# Designing a minibinder for an ECF sigma factor

The target is a bacterial RNA polymerase sigma-70 factor of the ECF subfamily.

Target sequence: MERIDEPKESMGDSEGLFRIYYPRLCDFAKRYLMDSDEAEDVVQDAFVAFLEQETYLDIQPNAVKAFLYTTVKNACLNKLRHEKVKTRYHQHNLPPLTDNTYALNSMIHAEVIGEIHKAIQSLPSGCALVVKMGYLEGLKNPQIAEELGISVNTVKSQKQRGLQLLKELLKPATFMLLLSLFS

Starting binder: PPRYVLVMVELRNRVTGRIIRLVGAIEESKRPELEPITRELQAMYDRGATNSQLLERYFPLKAQ

Predicted structure:
């Protein structure tokens, strides 16, 4: 931070982590993008996102590494999808995101899902049901409304209220991952 | 060997008005120069410098 006055701690040695992983993440991103400037851009964005969360992150070093690599990989794949749309006829079937990092993604998902389940259990019951149905079970708002016997507008307001409460209950990184995984 | 610290500087995109953030490492002895460095980075950014050019100019990664 330009305001480096108190960089204590969320990962113990953020300068050390940066020195070790920044060049490695750049090399990793270049496998997808083949442009050093674009690779450095996505790695920069990943570190900005991570450091903005540092005061709320209590994550083991391996989970930090997995977060950074997953974030960079997803950003690279999103850039590749956007480039295909810009430069050639749009294809309706992009390859699914199946890769050799599945174990890392599974580890992140398990920790995130556990934290999310705990937080949902602490919500008021109306919000908890709507959030579970929408975000975990994939039901659309009209389906939720029909199942619960409430209006679609009530479902929307309960979802918004539930997300507000989850933002306060979840670690910021978990909340950001929730939004990216279920959007 | 000099001690390094991690810094994050904020630059303004003159076209969009958005703030971008740039992360780099500088020598701790150069921390008081961060404000003039940020002004120079802003000027380079205004002229269209890429993040890589900005980083190479003021936050080079040293050999490990």
């Amino acid at each position: 931070m330009e305001r480096i006055d108190e960089p204590k701690e969320s990962m113990g040695d953020s300068e050390g982590l940066f020195r070790i992983y920044y060049p490695r993440l750049c090399d990793f991103a270049k496998r997808y993008l083949m442009d050093s400037d674009e690779a450095e851009d996505v790695v920069q964005d990943a570190f900005v996102a991570f450091l903005e969360q540092e005061t709320y992150l209590d994550i083991q070093p391996n989970a930090v590494k997995a977060f950074l690599y997953t974030t960079v990989k997803n950003a690279c794949l999103n850039k590749l999808r956007h480039e295909k749309v810009k430069t050639r006829y749009h294809q309706h079937n992009l390859p699914p995101l199946t890769d050799n990092t599945y174990a890392l993604n599974s580890m992140i998902h398990a920790e995130v899902i556990g934290e999310i389940h705990k937080a949902i259990q602490s919500l008021p019951s109306g919000c908890a049901l709507v959030v579970k149905m929408g975000y975990l079970e994939g039901l659309k708002n009209p389906q939720i409304a029909e199942e619960l016997g409430i209006s679609v507008n009530t479902v929307k307001s309960q979802k918004q209220r539930g997300l507000q409460l989850l933002k306060e209950l979840l670690k910021p990184a978990t909340f950001m991952l929730l939004l990216s995984l279920f959007s | 060997p000099p001690r390094y610290v991690l810094v994050m500087v904020e630059l303004r995109n003159r076209v969009t008005g958005r703030i971008i953030r740039l992360v780099g490492a500088i020598e701790e002895s150069k921390r008081p120069e961060l404000e003039p460095i940020t002004r120079e980075l802003q000027a380079m950014y205004d002229r269209g410098a890429t993040n890589s050019q900005l980083l190479e100019r003021y936050f080079p990664l040293k050999a490990q």

All structures here are computer models, and all effects on binding are predicted from them rather than measured.

## The tail and the first strand

Does N13H+L61F make this a better binder? No, it is predicted to be about the same. Binder position 13 makes no steady contact as either residue. In the binder's tail, Leu61 rests against target Phe18 and Tyr22, whereas phenylalanine only grazes Phe18. An aromatic ring does not automatically improve packing on an aromatic patch. The starting design remains the parent, the one on which the next variant is built.

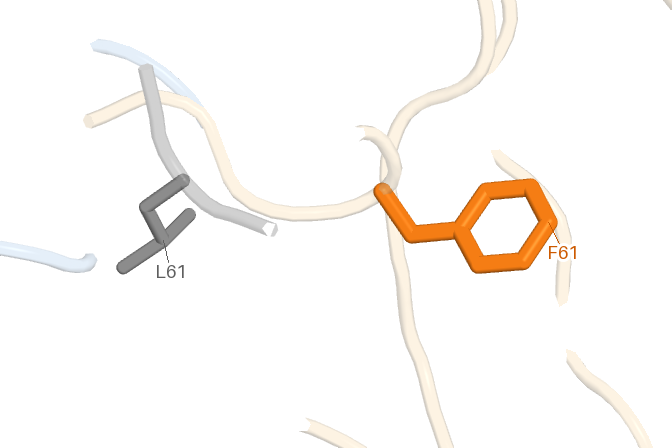
L61F, with the old side chain gray and the new one orange; target residues, blue in close-ups, are too distant to appear here. Here and below, any dashes link polar atoms that lie close in one sampled model; some don't hold up in repeat predictions, and the text doesn't count them.

Say we put L6R+L34F+L55V into the binder: gain, loss, or no real change? A predicted loss, with no reliable model of the complex. In the parent, binder Leu6 lies against target Ser14, Phe18 and Leu51, and binder Leu55 against target Glu40 and Gln44, while binder Leu34 has no steady partner. A charge in the largely hydrophobic site around position 6 is a plausible cause, though the shorter valine could also lose packing.

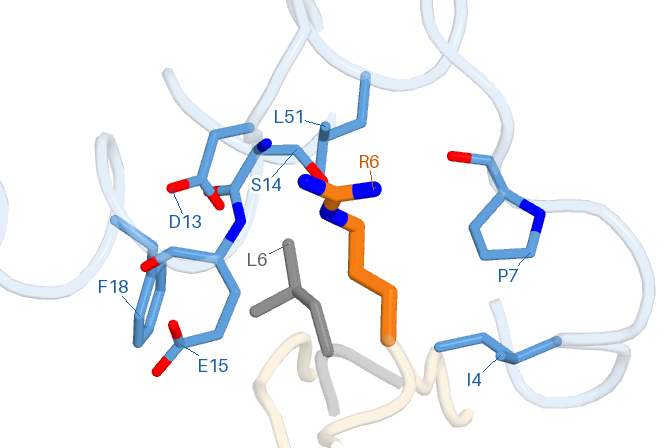
L6R laid onto the parent's pose, near target Ser14, Phe18 and Leu51.

## The binder's helices

How does predicted affinity change with R31H+N51R? It rises greatly, and this variant becomes the parent. On the binder's second helix, Asn51 hydrogen-bonds to target Asp41. Arginine instead lies along target Asp41 and Gln44 and forms salt bridges with Asp41 and Asp45. A long, positive side chain suits this acidic stretch and probably helps.

However, binder position 31, previously out of contact, now brushes target Arg3. The pose also shifts, bringing the binder's first strand against target Met1 and Ile4, so the gain cannot be assigned to Arg51 alone.

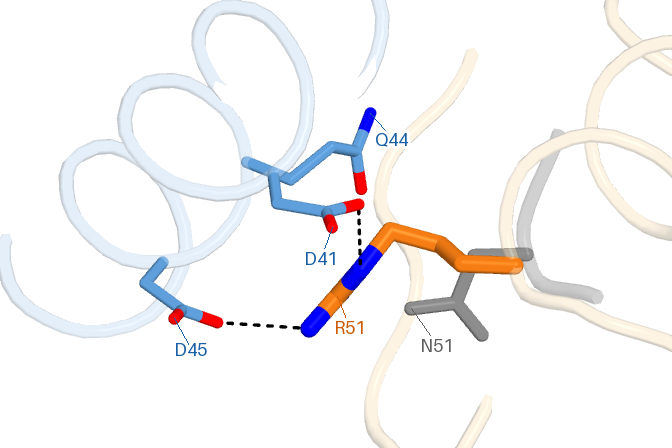
N51R with target Asp41, Gln44 and Asp45.

Should H31L+E56D be considered a gain-of-binding variant? No, it is predicted to lose binding. Binder Leu31 sits more fully against target Arg3 than histidine does, and binder position 56 has no steady contact either way. The pose shifts, restoring binder Leu61's contact with target Phe18 but separating binder Val7 from target Met1. These exchanges do not clearly explain the loss.

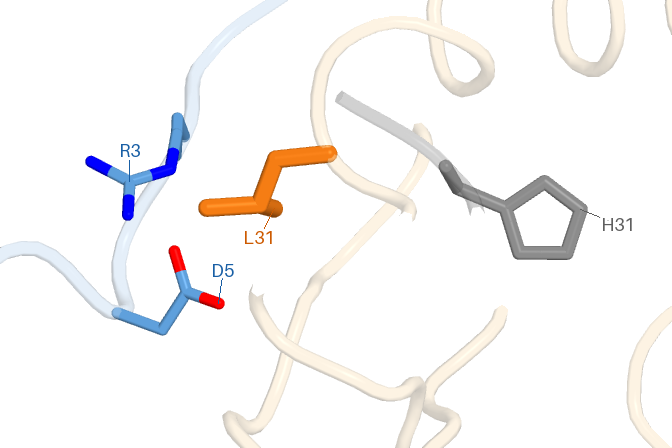
H31L with target Arg3 and Asp5.

## The strands and tail around target Phe18

Does Y4F+L6I+A25Q reduce the binder's affinity for the target? No, predicted affinity stays about where it is, and the parent is kept. Binder position 4 trades target Glu15 for Arg19. Binder Ile6 keeps target Ile4 and Phe18 and adds Glu6, but gives up Ser14, Glu15 and Leu51. On the binder's second strand, Gln25 rests on target Phe18 and Arg19, where alanine only skims the surface. The gains and losses may cancel.

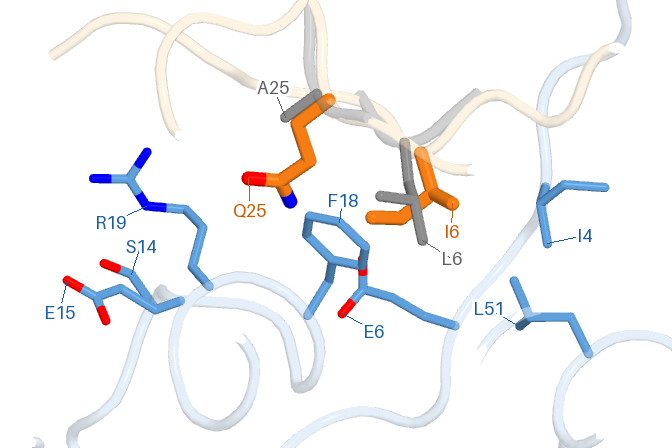
L6I+A25Q with target residues including Ile4, Phe18 and Arg19.

Does Y4R+A25L+K62R make this a better binder? Yes, by prediction it does, and all three substitutions are carried forward. Binder Leu25 covers target Phe18 and Arg19, offering more hydrophobic surface than alanine. In the tail, Lys62 has no steady partner, but Arg62 reaches target Leu129 and Met133, makes a backbone hydrogen bond with Lys132, and forms salt bridges with Glu137 and Glu147.

Binder Arg4 replaces tyrosine's packing against target Glu15 with a backbone hydrogen bond to Arg19, although this brings like charges together. The shifted pose also gives up contacts with target Met1 and Ile4. Presumably the new interactions outweigh these costs.

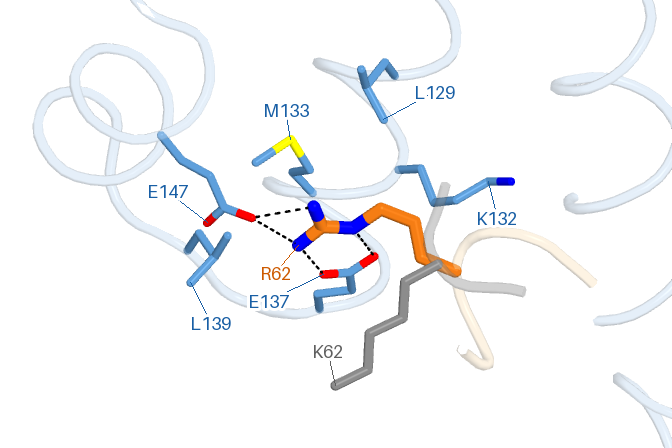
K62R with target residues including Leu129, Lys132, Glu137 and Glu147.

Suppose we introduce E56D+Y58A+Q64M: gain, loss, or no real change? A predicted gain, giving a new parent. Binder positions 56 and 58 make no steady contact before or after. Binder Gln64 lies on target Phe18 and Tyr22, whereas Met64 settles against Ala128, Leu129 and Lys132, whose nonpolar portions plausibly suit a flexible hydrophobic side chain. As the pose shifts, binder Arg62 moves to target Tyr22 and Glu40, forming a salt bridge with the latter. The benefit may come from the whole rearranged tail.

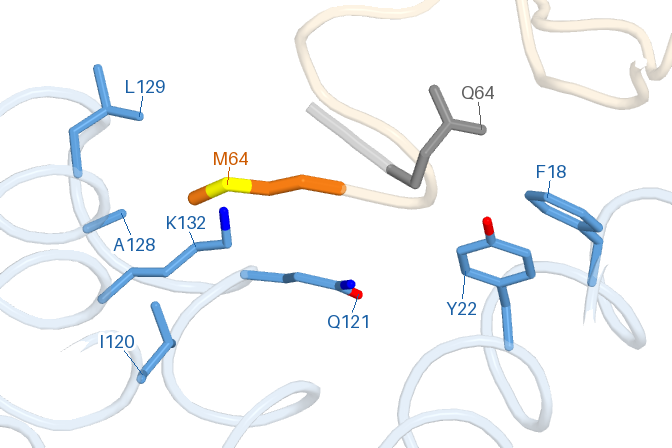
Q64M with target residues including Phe18, Tyr22, Ala128, Leu129 and Lys132.

What happens to predicted affinity with L6A+L22I+L25M? It falls sharply. Binder Ala6 loses leucine's contacts with target Ser14, Phe18 and Leu51 and merely brushes Met11. Binder Met25 keeps target Glu15 and Phe18 but loses Arg19, while binder position 22 only grazes target Gln44 either way. Thinner hydrophobic cover around target Phe18 is the likeliest explanation.

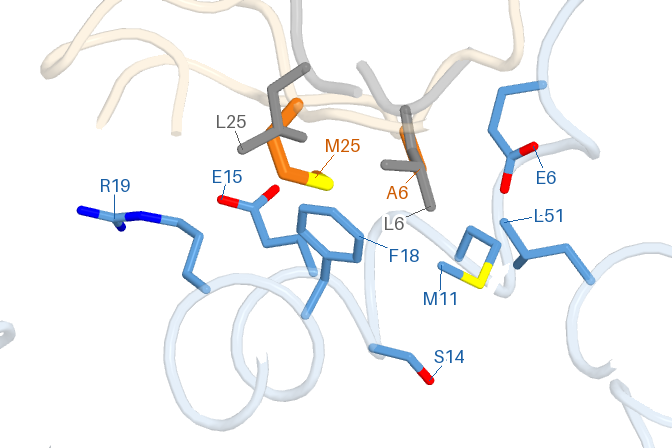
L6A+L25M with target residues including Ser14, Phe18, Arg19 and Leu51.

## Along the target helix from Glu40 to Glu52

Should E10Q+L55F+A63E count as a gain-of-binding variant? No, it is predicted to lose a great deal of binding. Binder Phe55 keeps leucine's partners and adds target Tyr22, but the pose shifts and binder Arg62 leaves target Tyr22 and Glu40. Binder Ala63 fits against target Phe18 and Tyr22, where glutamate makes no steady contact. Binder position 10 loses only a light touch on target Met1 and Glu2. Either the larger ring or the new negative charge could be displacing the tail.

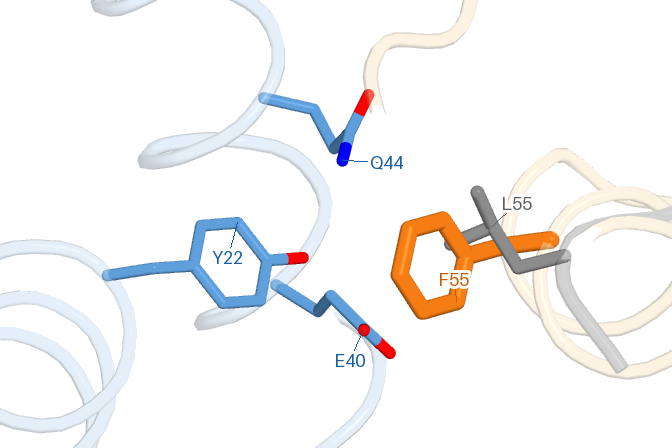
L55F with target Tyr22, Glu40 and Gln44.

Does V5M+E10F+R21A reduce affinity? Yes, the predicted drop is large, and the binder cannot be placed with confidence. In the parent, binder Arg21 lies across target Val48 and pairs with Glu52, using both its hydrocarbon stem and its charged tip. Alanine has neither. Binder Val5 and Glu10 hardly touch the target, so R21A is the natural suspect, though their bulkier replacements may contribute.

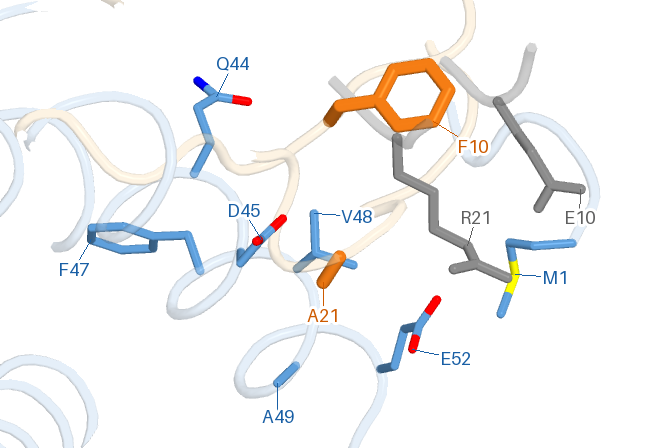
E10F+R21A laid onto the parent's pose, with target residues including Met1, Val48 and Glu52.

Does R3M+L22I+R62A make this a better binder? No, a worse one is predicted. Binder position 3 stays out of contact, and position 22 still just skims target Gln44. Binder Ala62 loses arginine's contact with target Tyr22 and its salt bridge to Glu40, and neighbouring binder Ala63 comes away from target Phe18 and Tyr22. This suggests that Arg62 helps hold the tail in place.

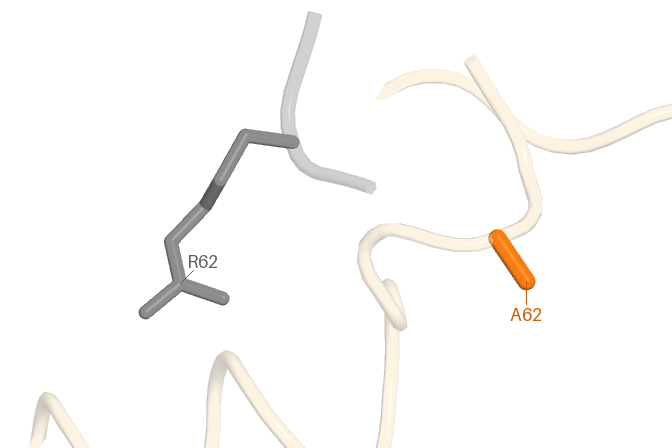
R62A, with no target residue near enough to be drawn.

## The margins of the strands

Say we build in R3Q+I26M: gain, loss, or no real change? No real change is predicted, so the parent stays. Neither binder position contacts the target steadily, before or after, which may explain the tolerance. Binder His31 and Leu34 gain contacts with target Arg3, without evident benefit.

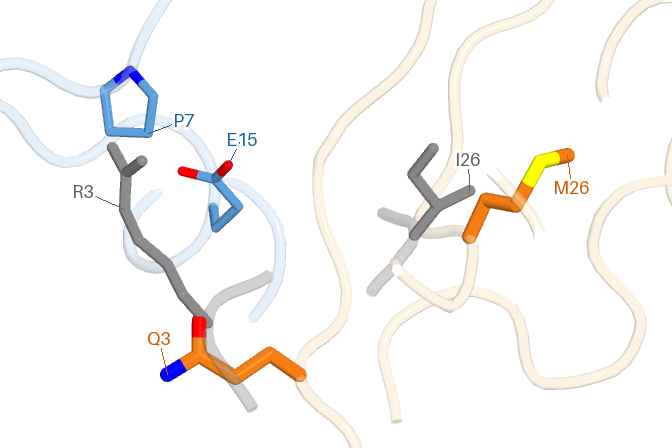
R3Q+I26M with target Pro7 and Glu15.

How does predicted affinity respond to R3Q+V5A+V9E? It falls steeply, and no dependable pose emerges. In the parent, binder Val5 only brushes target Glu15, and binder Arg3 and Val9 have no steady partners, so contacts explain little. Since R3Q is tolerated in the previous variant, suspicion falls on the other two. Valine favors strands, and replacing it with alanine or a charged glutamate might unsettle the binder's own fold.

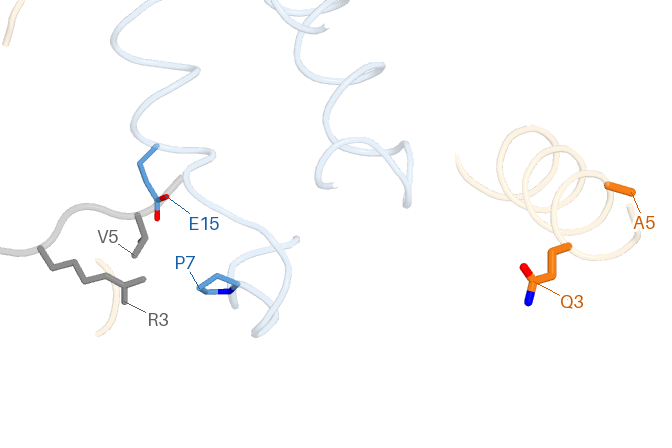
R3Q+V5A laid onto the parent's pose, near target Pro7 and Glu15.

## Across the strands, second helix and tail

Should L22W+L25I+R62K be considered a gain-of-binding variant? No, predicted binding is far weaker, with no trustworthy pose. In the parent, binder Leu25 covers target Glu15, Phe18 and Arg19, and binder Arg62 engages target Tyr22 and Glu40. Isoleucine branches closer to the backbone, and lysine lacks arginine's broad, flat tip, so even these conservative substitutions might spoil the fit. So might a bulky tryptophan at binder position 22, beside target Gln44.

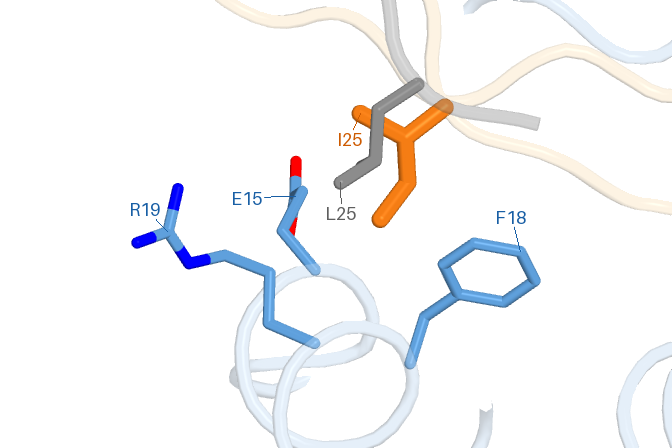
L25I laid onto the parent's pose, near target Glu15, Phe18 and Arg19.

Does E10R+L55Y+M64R reduce affinity? Yes, predicted affinity is much lower. Binder Arg10 gains a salt bridge with target Glu2, and binder Tyr55 retains target Glu40 and Gln44. But binder Arg64 gives up methionine's packing and only grazes target Lys132, a like charge. In the shifted pose, binder Arg62 loses target Tyr22, and binder Ala63 loses target Phe18 and Tyr22. New contacts at the target's N-terminus apparently cannot make up for a loosened tail.

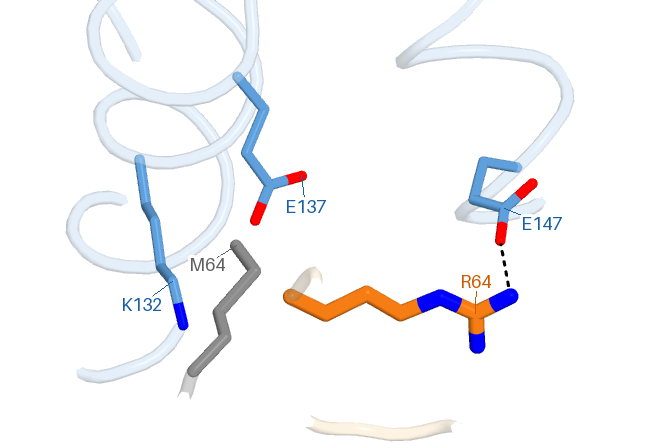
M64R with target Lys132, Glu137 and Glu147.

Does R21V+R51Y+R62E make this a better binder? No, it is predicted to be far worse, and its placement is uncertain. Each of these binder arginines pairs with acidic target residues in the parent: Arg21 with Glu52, Arg51 with Asp41 and Asp45, and Arg62 with Glu40. None of the replacements can make those salt bridges, and binder Glu62 may be repelled. Their individual effects cannot be separated.

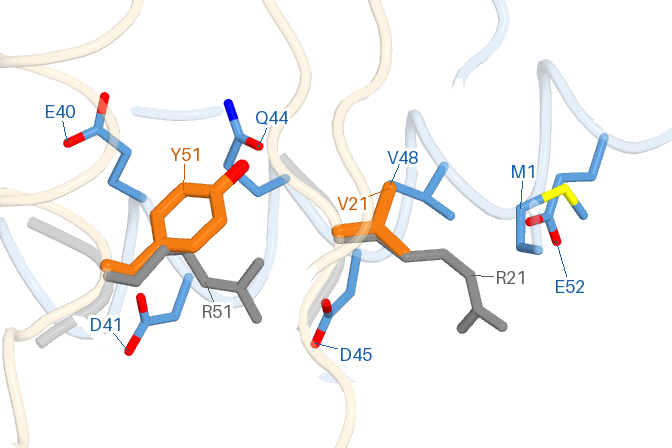
R21V+R51Y laid onto the parent's pose, with target residues including Asp41, Asp45, Val48 and Glu52.

## The interface as a whole

The best design carries R31H+N51R, Y4R+A25L+K62R and E56D+Y58A+Q64M. It is predicted to bind far better than the starting binder, and its interface is modelled with confidence.

Final binder: PPRRVLVMVELRNRVTGRIIRLVGLIEESKHPELEPITRELQAMYDRGATRSQLLDRAFPLRAM

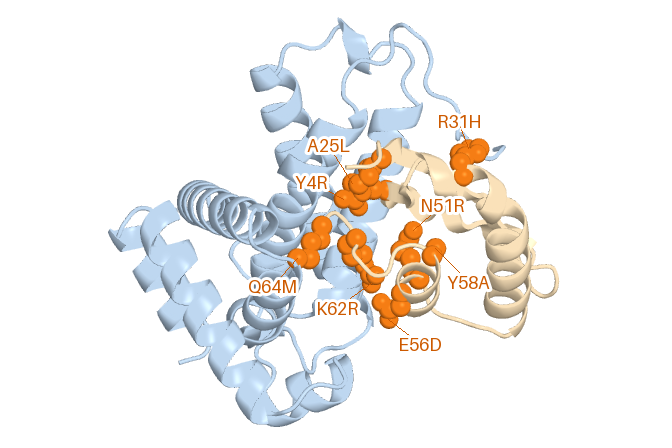
The final complex, with the target pale blue, the binder pale orange, and side chains that differ from the start as orange spheres.

The predictions favor arginines at binder positions 21, 51 and 62, facing the acidic target helix from Glu40 to Glu52. Along that helix, binder Met8 and Leu55 add packing, and binder Ser52 hydrogen-bonds to target Asp37. They also favor hydrophobic cover over target Phe18, supplied by binder Leu6, Val23 and Leu25. In the binder's tail, the preferred arrangement puts a small Ala63 against target Phe18 and Tyr22, and a nonpolar Met64 against target Ala128, Leu129 and Lys132.

Because the substitutions come in groups, the cautions are inferences. The predictions disfavor removing those arginines, shrinking or charging binder position 6, placing an aromatic ring at 55, charging 63 or 64, and disrupting the first strand's valines. Extra contacts with the target's N-terminus bring no consistent predicted benefit, so the acidic helix and the aromatic patch come first.